A tryptophan sits in a loop of today's target, a DUF6980 domain-containing protein from Shewanella, beside a proline and near strands bearing leucine and isoleucines. Our 79-residue minibinder lays its second helix across this surface and runs a long loop alongside it. Every structure and binding change you'll hear about is a computer's prediction, with nothing measured.

Here is the target: MNHCCEQMKSFINNKCDHHVEECAVHLINYSDKFDEYGLIIHDGGTSSITINFCPWCGSRLPTSRREQWFDELGKLGYSEPFEQDIPEKYKSSDWYRV

And here is the starting binder: SLYILLYIILNMAYSKNLSQEETEELLEGIAEFAKEVKNEPDLSPEEIKIIEDILSSYFKNEDGEPLFTFDITKRSESQ

Modelled complex:
């Protein structure tokens, strides 16, 4: 996956060696399902704050498709899509790719 | 406490030309603050919205556009 800059790639592709104090913190999640960059909230789940611009290079990031994903699945009868067996294309970026 | 975390975050945000390490520290502070807000039992949804709006107003690019959508309560997959 190509990201806007090397710093963004670094914090998405966290590499940690044996030296814990020098490990890059896994700060950024990219969800290709939602086309969303998130600042990770380490609460034991998948919570995040949506990022609109790269904190390092300032590039505009894509607008999250999270609400659209819920809206489309809701119209298809999936009111709890995280708990239901949804169509395969909604498990990846396939649902919004042309 | 929430006040101390917010104070640290806002002081870092006033700094110009943050280093990469300072940017990382700011992001870590923001994430920790969001975690505390999300888990605070005494905050109402209205109070959380006010906090989200305040933080969005502080973190803007040179064009005045918000760097984050502070959507602390968005639906996410639980564990």
């Amino acid at each position: 996956m190509n990201h806007c800059c090397e710093q963004m790639k670094s914090f998405i592709n966290n590499k940690c060696d044996h030296h814990v104090e020098e490990c890059a913190v896994h700060l950024i999640n990219y969800s290709d399902k939602f086309d969303e960059y998130g600042l990770i909230i380490h609460d034991g789940g998948t919570s995040s704050i949506t990022i609109n611009f790269c904190p390092w290079c300032g590039s505009r990031l894509p607008t999250s498709r999270r609400e659209q994903w819920f809206d489309e699945l809701g119209k298809l009868g999936y009111s709890e899509p995280f708990e239901q067996d949804i169509p395969e294309k909604y498990k990846s970026s396939d649902w919004y790719r042309v | 406490s929430l006040y101390i975390l917010l104070y640290i975050i806002l002081n870092m945000a006033y700094s110009k030309n943050l280093s990469q390490e300072e940017t990382e520290e700011l992001l870590e502070g923001i994430a920790e603050f969001a975690k505390e807000v999300k888990n605070e039992p005494d905050l109402s949804p209205e109070e959380i919205k006010i906090i989200e709006d305040i933080l969005s107003s502080y973190f803007k690019n040179e064009d005045g556009e918000p760097l984050f959508t502070f959507d602390i309560t968005k639906r996410s997959e639980s564990q």

We begin in the binder's loop with arginine 75 to lysine, and honestly, the prediction looks like a wash. Either side chain rests against the target's Phe70, and the backbone keeps its hydrogen bond to the target's Arg66. We keep the arginine.

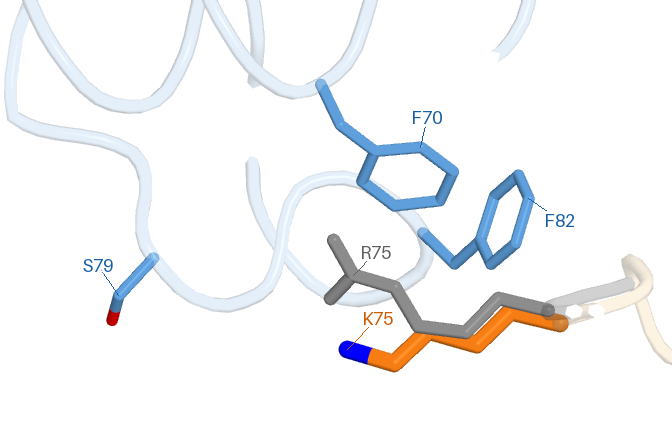
Arginine 75 to lysine near the target's Phe70, Ser79 and Phe82, with the old side chain gray, the new one orange and the target blue. Each close-up shows one of several predicted models, with close polar atoms joined by dashes; the text counts only contacts that most of the models share.

The way I see it, asparagine 61 to tryptophan is a predicted loss. The asparagine only grazes the target's Phe53, while tryptophan settles against Phe53 and Gly58. But the binder's Lys35 loses its packing against the target's Ile41 and His42, so the bulky ring may disturb the fit elsewhere.

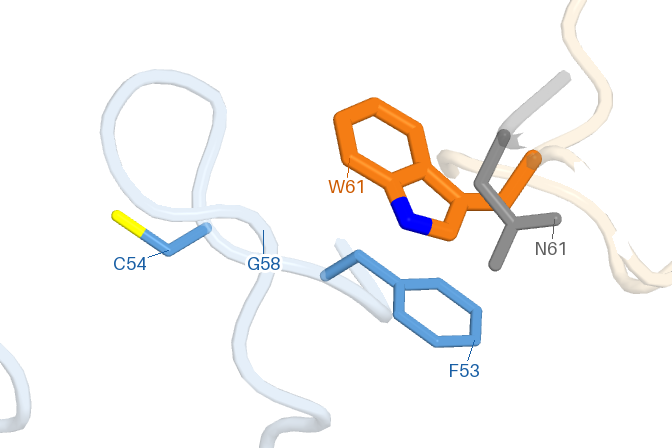
Asparagine 61 to tryptophan, with the target's Phe53, Cys54 and Gly58.

Carrying phenylalanine 70 to glutamate, the binder is expected to bind worse than the best design so far. This loop phenylalanine lies against the target's Ile49, whereas glutamate finds no lasting partner. The aromatic ring probably supplies a fit that glutamate cannot.

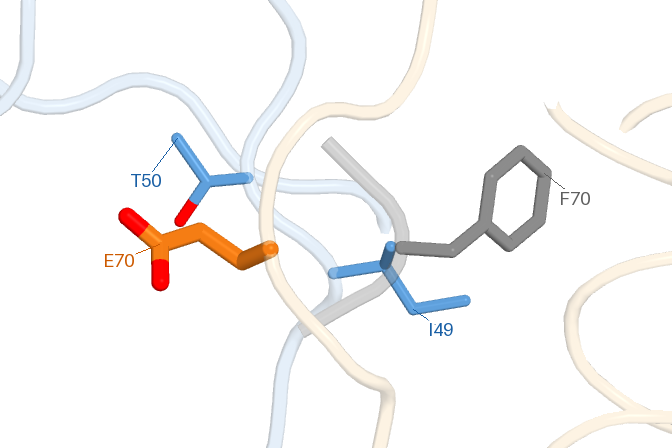
Phenylalanine 70 to glutamate, with the target's Ile49 and Thr50.

In terms of modelled binding, isoleucine 30 to leucine is neither a gain nor a loss. In the second helix, isoleucine presses on the target's Leu39, while leucine just brushes Leu39 and Ile49. That looser contact seems tolerable, but isoleucine stays.

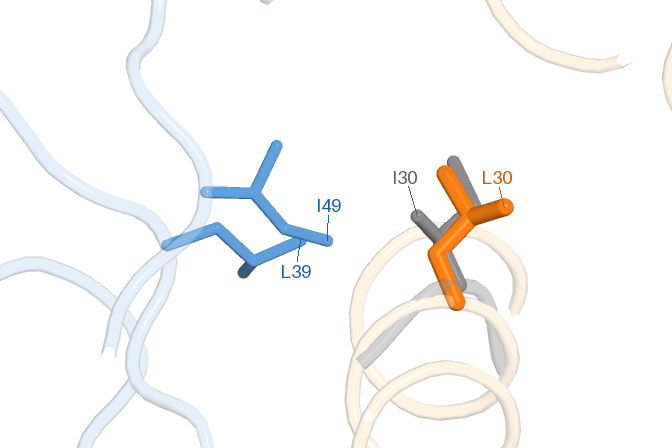
Isoleucine 30 to leucine, with the target's Leu39 and Ile49.

The variant bearing phenylalanine 70 to glutamine falls far short in the prediction. Again the contact with the target's Ile49 goes, and the binder's Leu67 and Phe68 lose backbone hydrogen bonds to the target's Phe53 and Asn52. Glutamine is neutral, so charge alone is unlikely to explain glutamate's trouble.

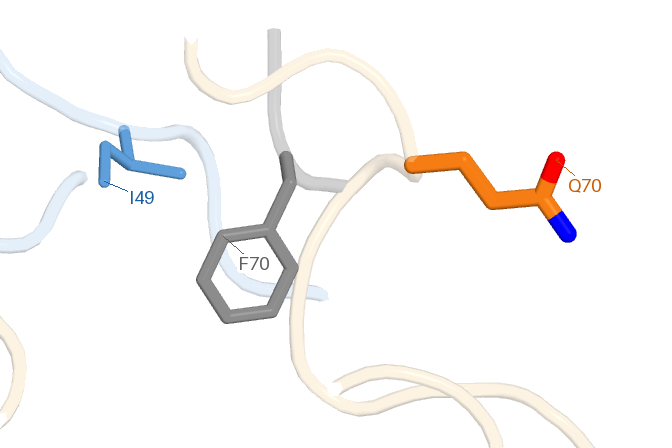
Phenylalanine 70 to glutamine, with the target's Ile49.

Against the target, proline 66 to aspartate makes for a better binder, as computed. Both loop residues hydrogen-bond through their backbone to the target's Asn52, and the contacts don't explain the gain. Perhaps the loop settles more easily without proline's rigid ring. This becomes the best design so far, and we build on it.

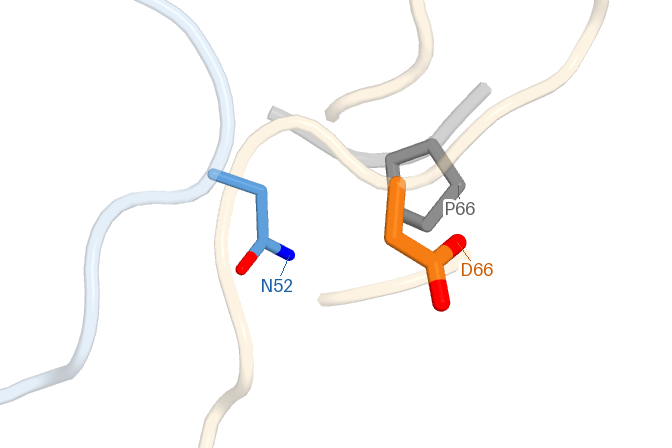
Proline 66 to aspartate, with the target's Asn52.

Honestly, leucine 27 to alanine looks like a step backward in the model. From the helix, leucine reaches the target's own Leu27, along with Leu39, Pro55 and Trp56. Alanine barely reaches Leu39, presumably leaving that hydrophobic patch underfilled.

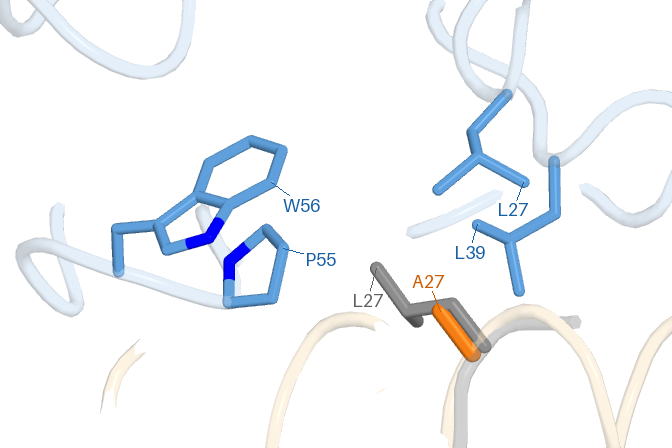
Leucine 27 to alanine, with the target's Leu27, Leu39, Pro55 and Trp56.

I read aspartate 71 to histidine as a predicted loss for binding. In the current loop, aspartate only skims the target's Ser48, and histidine gains a backbone hydrogen bond with it. However, the binder shifts position, and its Ala34 and Lys35 lose contacts with the target's Ile49, Ile41 and His42. The new bond apparently doesn't pay for that.

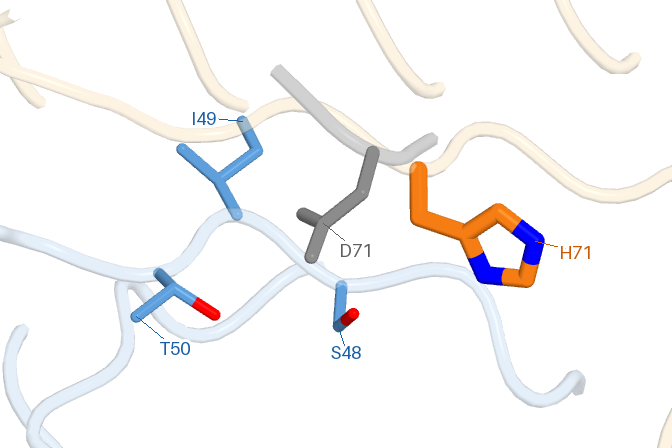
Aspartate 71 to histidine, with the target's Ser48, Ile49 and Thr50.

With glutamate 65 to glutamine, the binder should bind much like the best design so far. This loop position still leans on the target's Phe53 but gives up its salt bridge to Arg60, which suggests that the charge pair adds little. We keep glutamate.

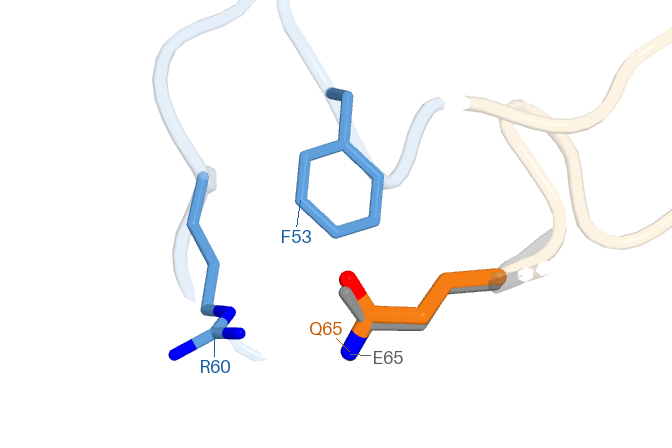
Glutamate 65 to glutamine, with the target's Phe53 and Arg60.

For predicted binding, serine 78 to alanine is neither progress nor a setback. Near the binder's tail, serine has no stable contact and alanine merely grazes the target's Gly45, so little seems to be at stake. Serine stays.

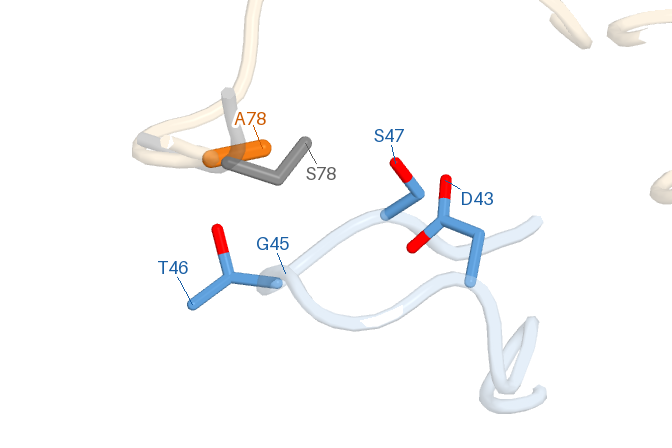
Serine 78 to alanine, with the target's Asp43, Gly45, Thr46 and Ser47.

The binder bearing asparagine 61 to valine performs like the best design so far in the model. Valine firms up the light touch on the target's Phe53, without the helix losses we saw with tryptophan. A small hydrophobic group seems to fit without helping, so we leave it behind.

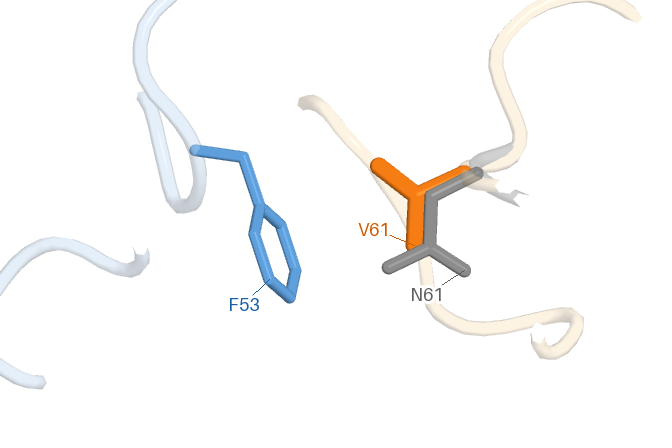
Asparagine 61 to valine, with the target's Phe53.

Arginine 75 to phenylalanine makes for an essentially unchanged binder, by prediction. Arginine's contacts with the target's Arg66 and Phe70 disappear, as does a salt bridge it now makes to Glu67, and the ring just brushes Ser47. Taken with lysine, this suggests a forgiving position. Arginine remains.

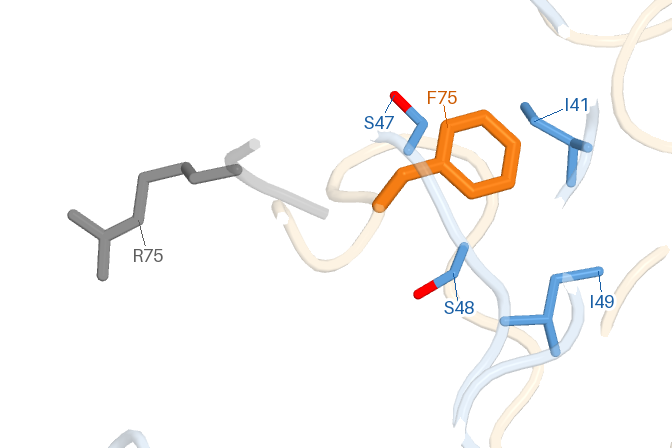
Arginine 75 to phenylalanine, with the old binder laid onto the new pose, near the target's Ile41, Ser47, Ser48 and Ile49.

Frankly, glutamate 77 to glutamine looks like a computed draw. Both loop residues lie against the target's Phe82 and bond to Thr46 through their backbone. Neither interaction needs a negative charge, which may be why so little changes. We keep glutamate here too.

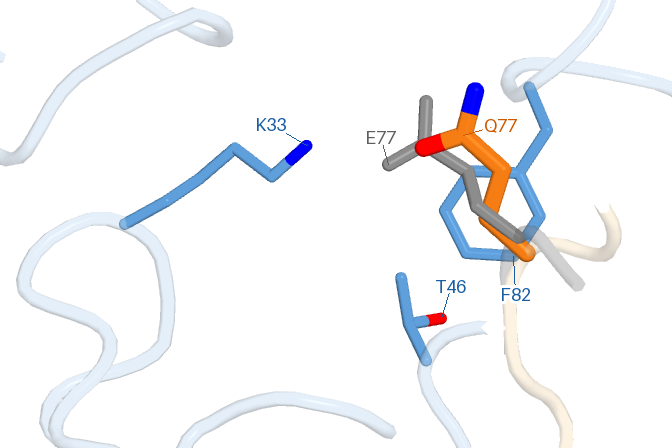
Glutamate 77 to glutamine, with the target's Lys33, Thr46 and Phe82.

As I see it, isoleucine 72 to alanine is a loss for modelled binding. Neither residue holds a steady contact with the target, yet the binder's Leu67, Lys74 and Ser76 lose interactions with the target's Phe53, Ser48 and Ser47, respectively. My inference is that isoleucine supports the loop's shape.

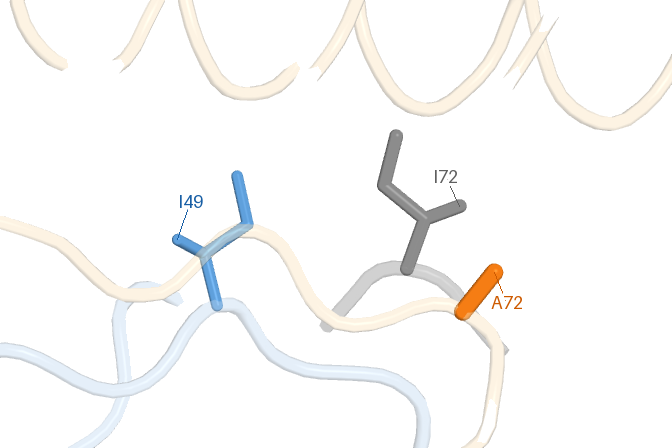
Isoleucine 72 to alanine, with the target's Ile49.

Carrying phenylalanine 70 to leucine, the binder is predicted to bind far worse. Leucine still touches the target's Ile49, but the binder's neighboring Phe68 no longer does, and its Leu67 loses the backbone bond to the target's Phe53. So being hydrophobic seems insufficient, and the ring's size and flat shape probably matter.

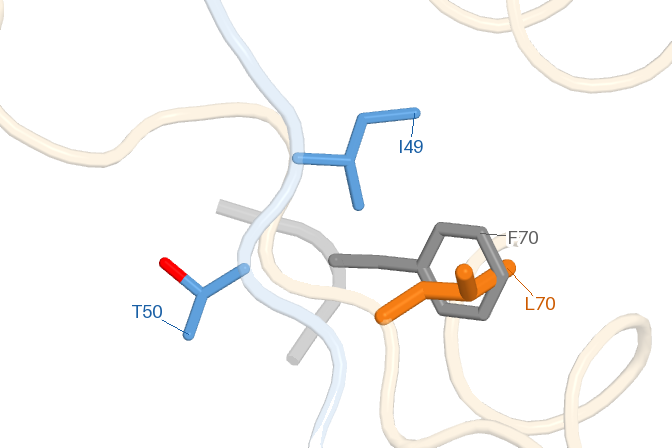
Phenylalanine 70 to leucine, with the target's Ile49 and Thr50.

In terms of computed binding, lysine 35 to asparagine comes out about even. The shorter side chain keeps the helix in contact with the target's Ile41 but loses both the packing and the hydrogen bond at His42. Those appear dispensable on their own, though lysine stays.

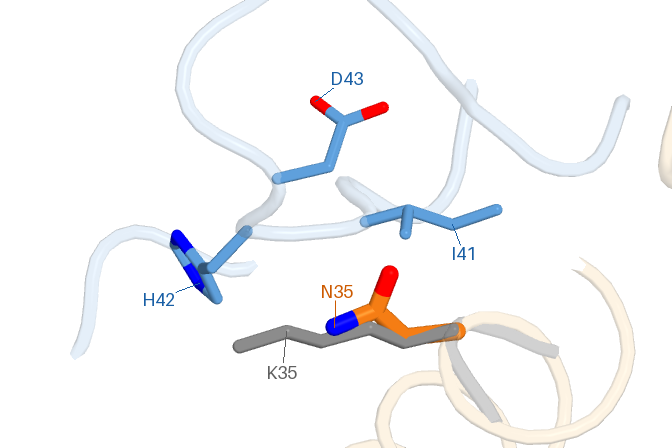
Lysine 35 to asparagine, with the target's Ile41, His42 and Asp43.

The binder bearing lysine 74 to arginine outperforms the best design so far in the prediction. Both loop residues form a salt bridge with the target's Glu36, hydrogen-bond to Ser48 and Thr50, and lie against Arg66 despite its matching charge. With the partners unchanged, I can only infer that arginine's broad, flat tip engages them better. We carry it forward alongside Asp66.

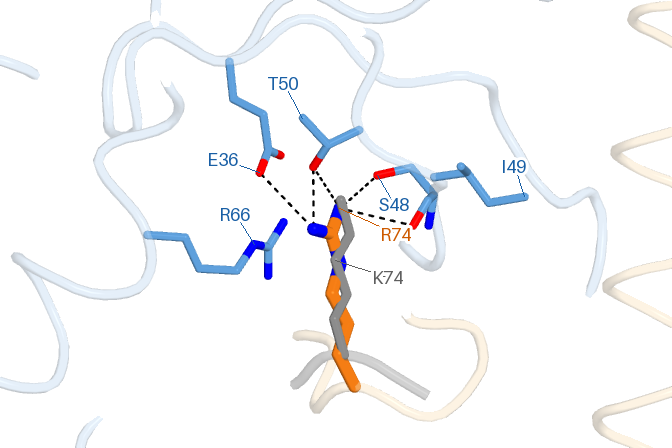
Lysine 74 to arginine, with the target's Glu36, Ser48, Ile49, Thr50 and Arg66.

Against the target, aspartate 63 to asparagine leaves predicted binding about where it was. Neither loop residue makes a lasting contact, so the charge presumably matters little. Aspartate stays.

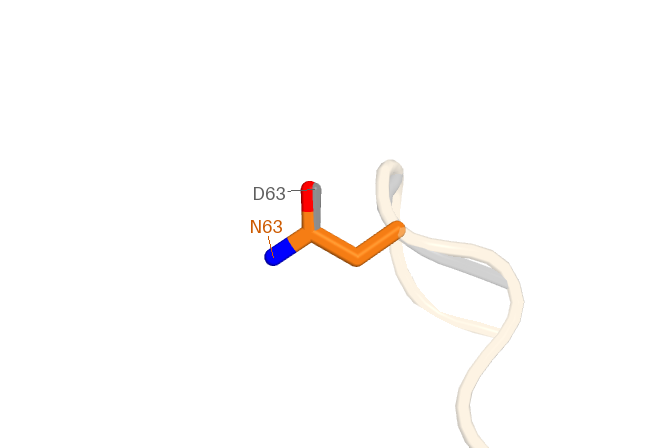
Aspartate 63 to asparagine, with no target residue close enough to draw.

Honestly, lysine 38 to arginine looks like a wash in the model. From the helix, both form a salt bridge with the target's Asp43 and a hydrogen bond to Ser47. Either positive side chain seems to serve, and we keep lysine.

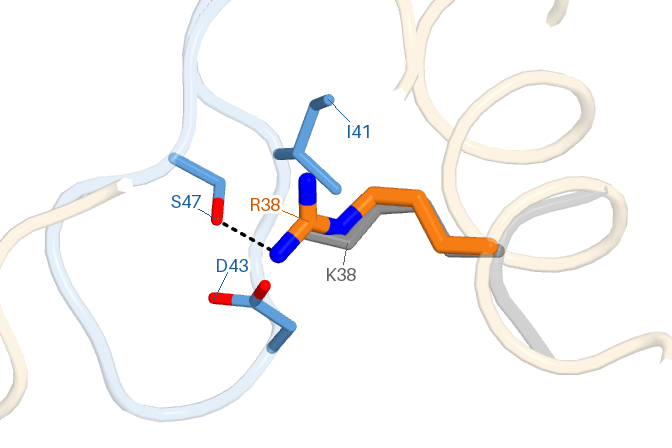
Lysine 38 to arginine, with the target's Ile41, Asp43 and Ser47.

The best design overall therefore carries two substitutions, proline 66 to aspartate and lysine 74 to arginine. It is predicted to bind better than the start, with a confidently modelled interface.

Here is its sequence: SLYILLYIILNMAYSKNLSQEETEELLEGIAEFAKEVKNEPDLSPEEIKIIEDILSSYFKNEDGEDLFTFDITRRSESQ

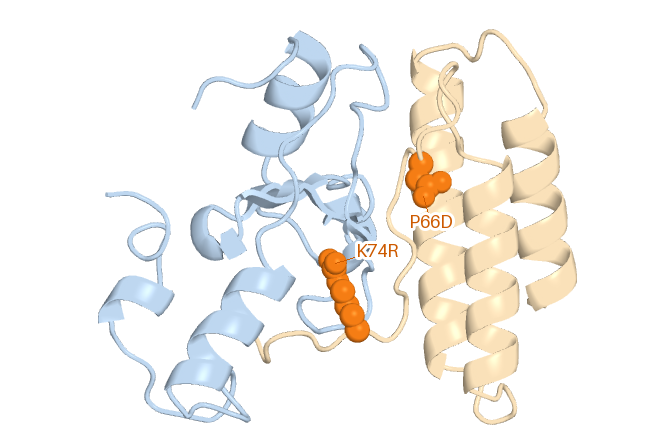
The whole final complex, with the target pale blue, the binder pale orange and the side chains that differ from the start as orange spheres.

So what does this target want? The predictions favor hydrophobic bulk at binder position 27, where leucine covers the patch around the target's Pro55 and Trp56, and phenylalanine at 70, against the target's Ile49. They favor a loop whose backbone pairs with the target's Thr50 and Asn52, with aspartate over proline at 66 and isoleucine over alanine at 72. At 74 they prefer arginine, reaching the target's Glu36, Ser48 and Thr50.

Binder positions 30, 35, 38, 63, 65, 75, 77 and 78 tolerate the substitutions tried, though none gains from them. What the predictions advise against is trimming the binder's Leu27 or Ile72 to alanine, putting tryptophan at 61 or histidine at 71, and above all giving up its Phe70, even for leucine.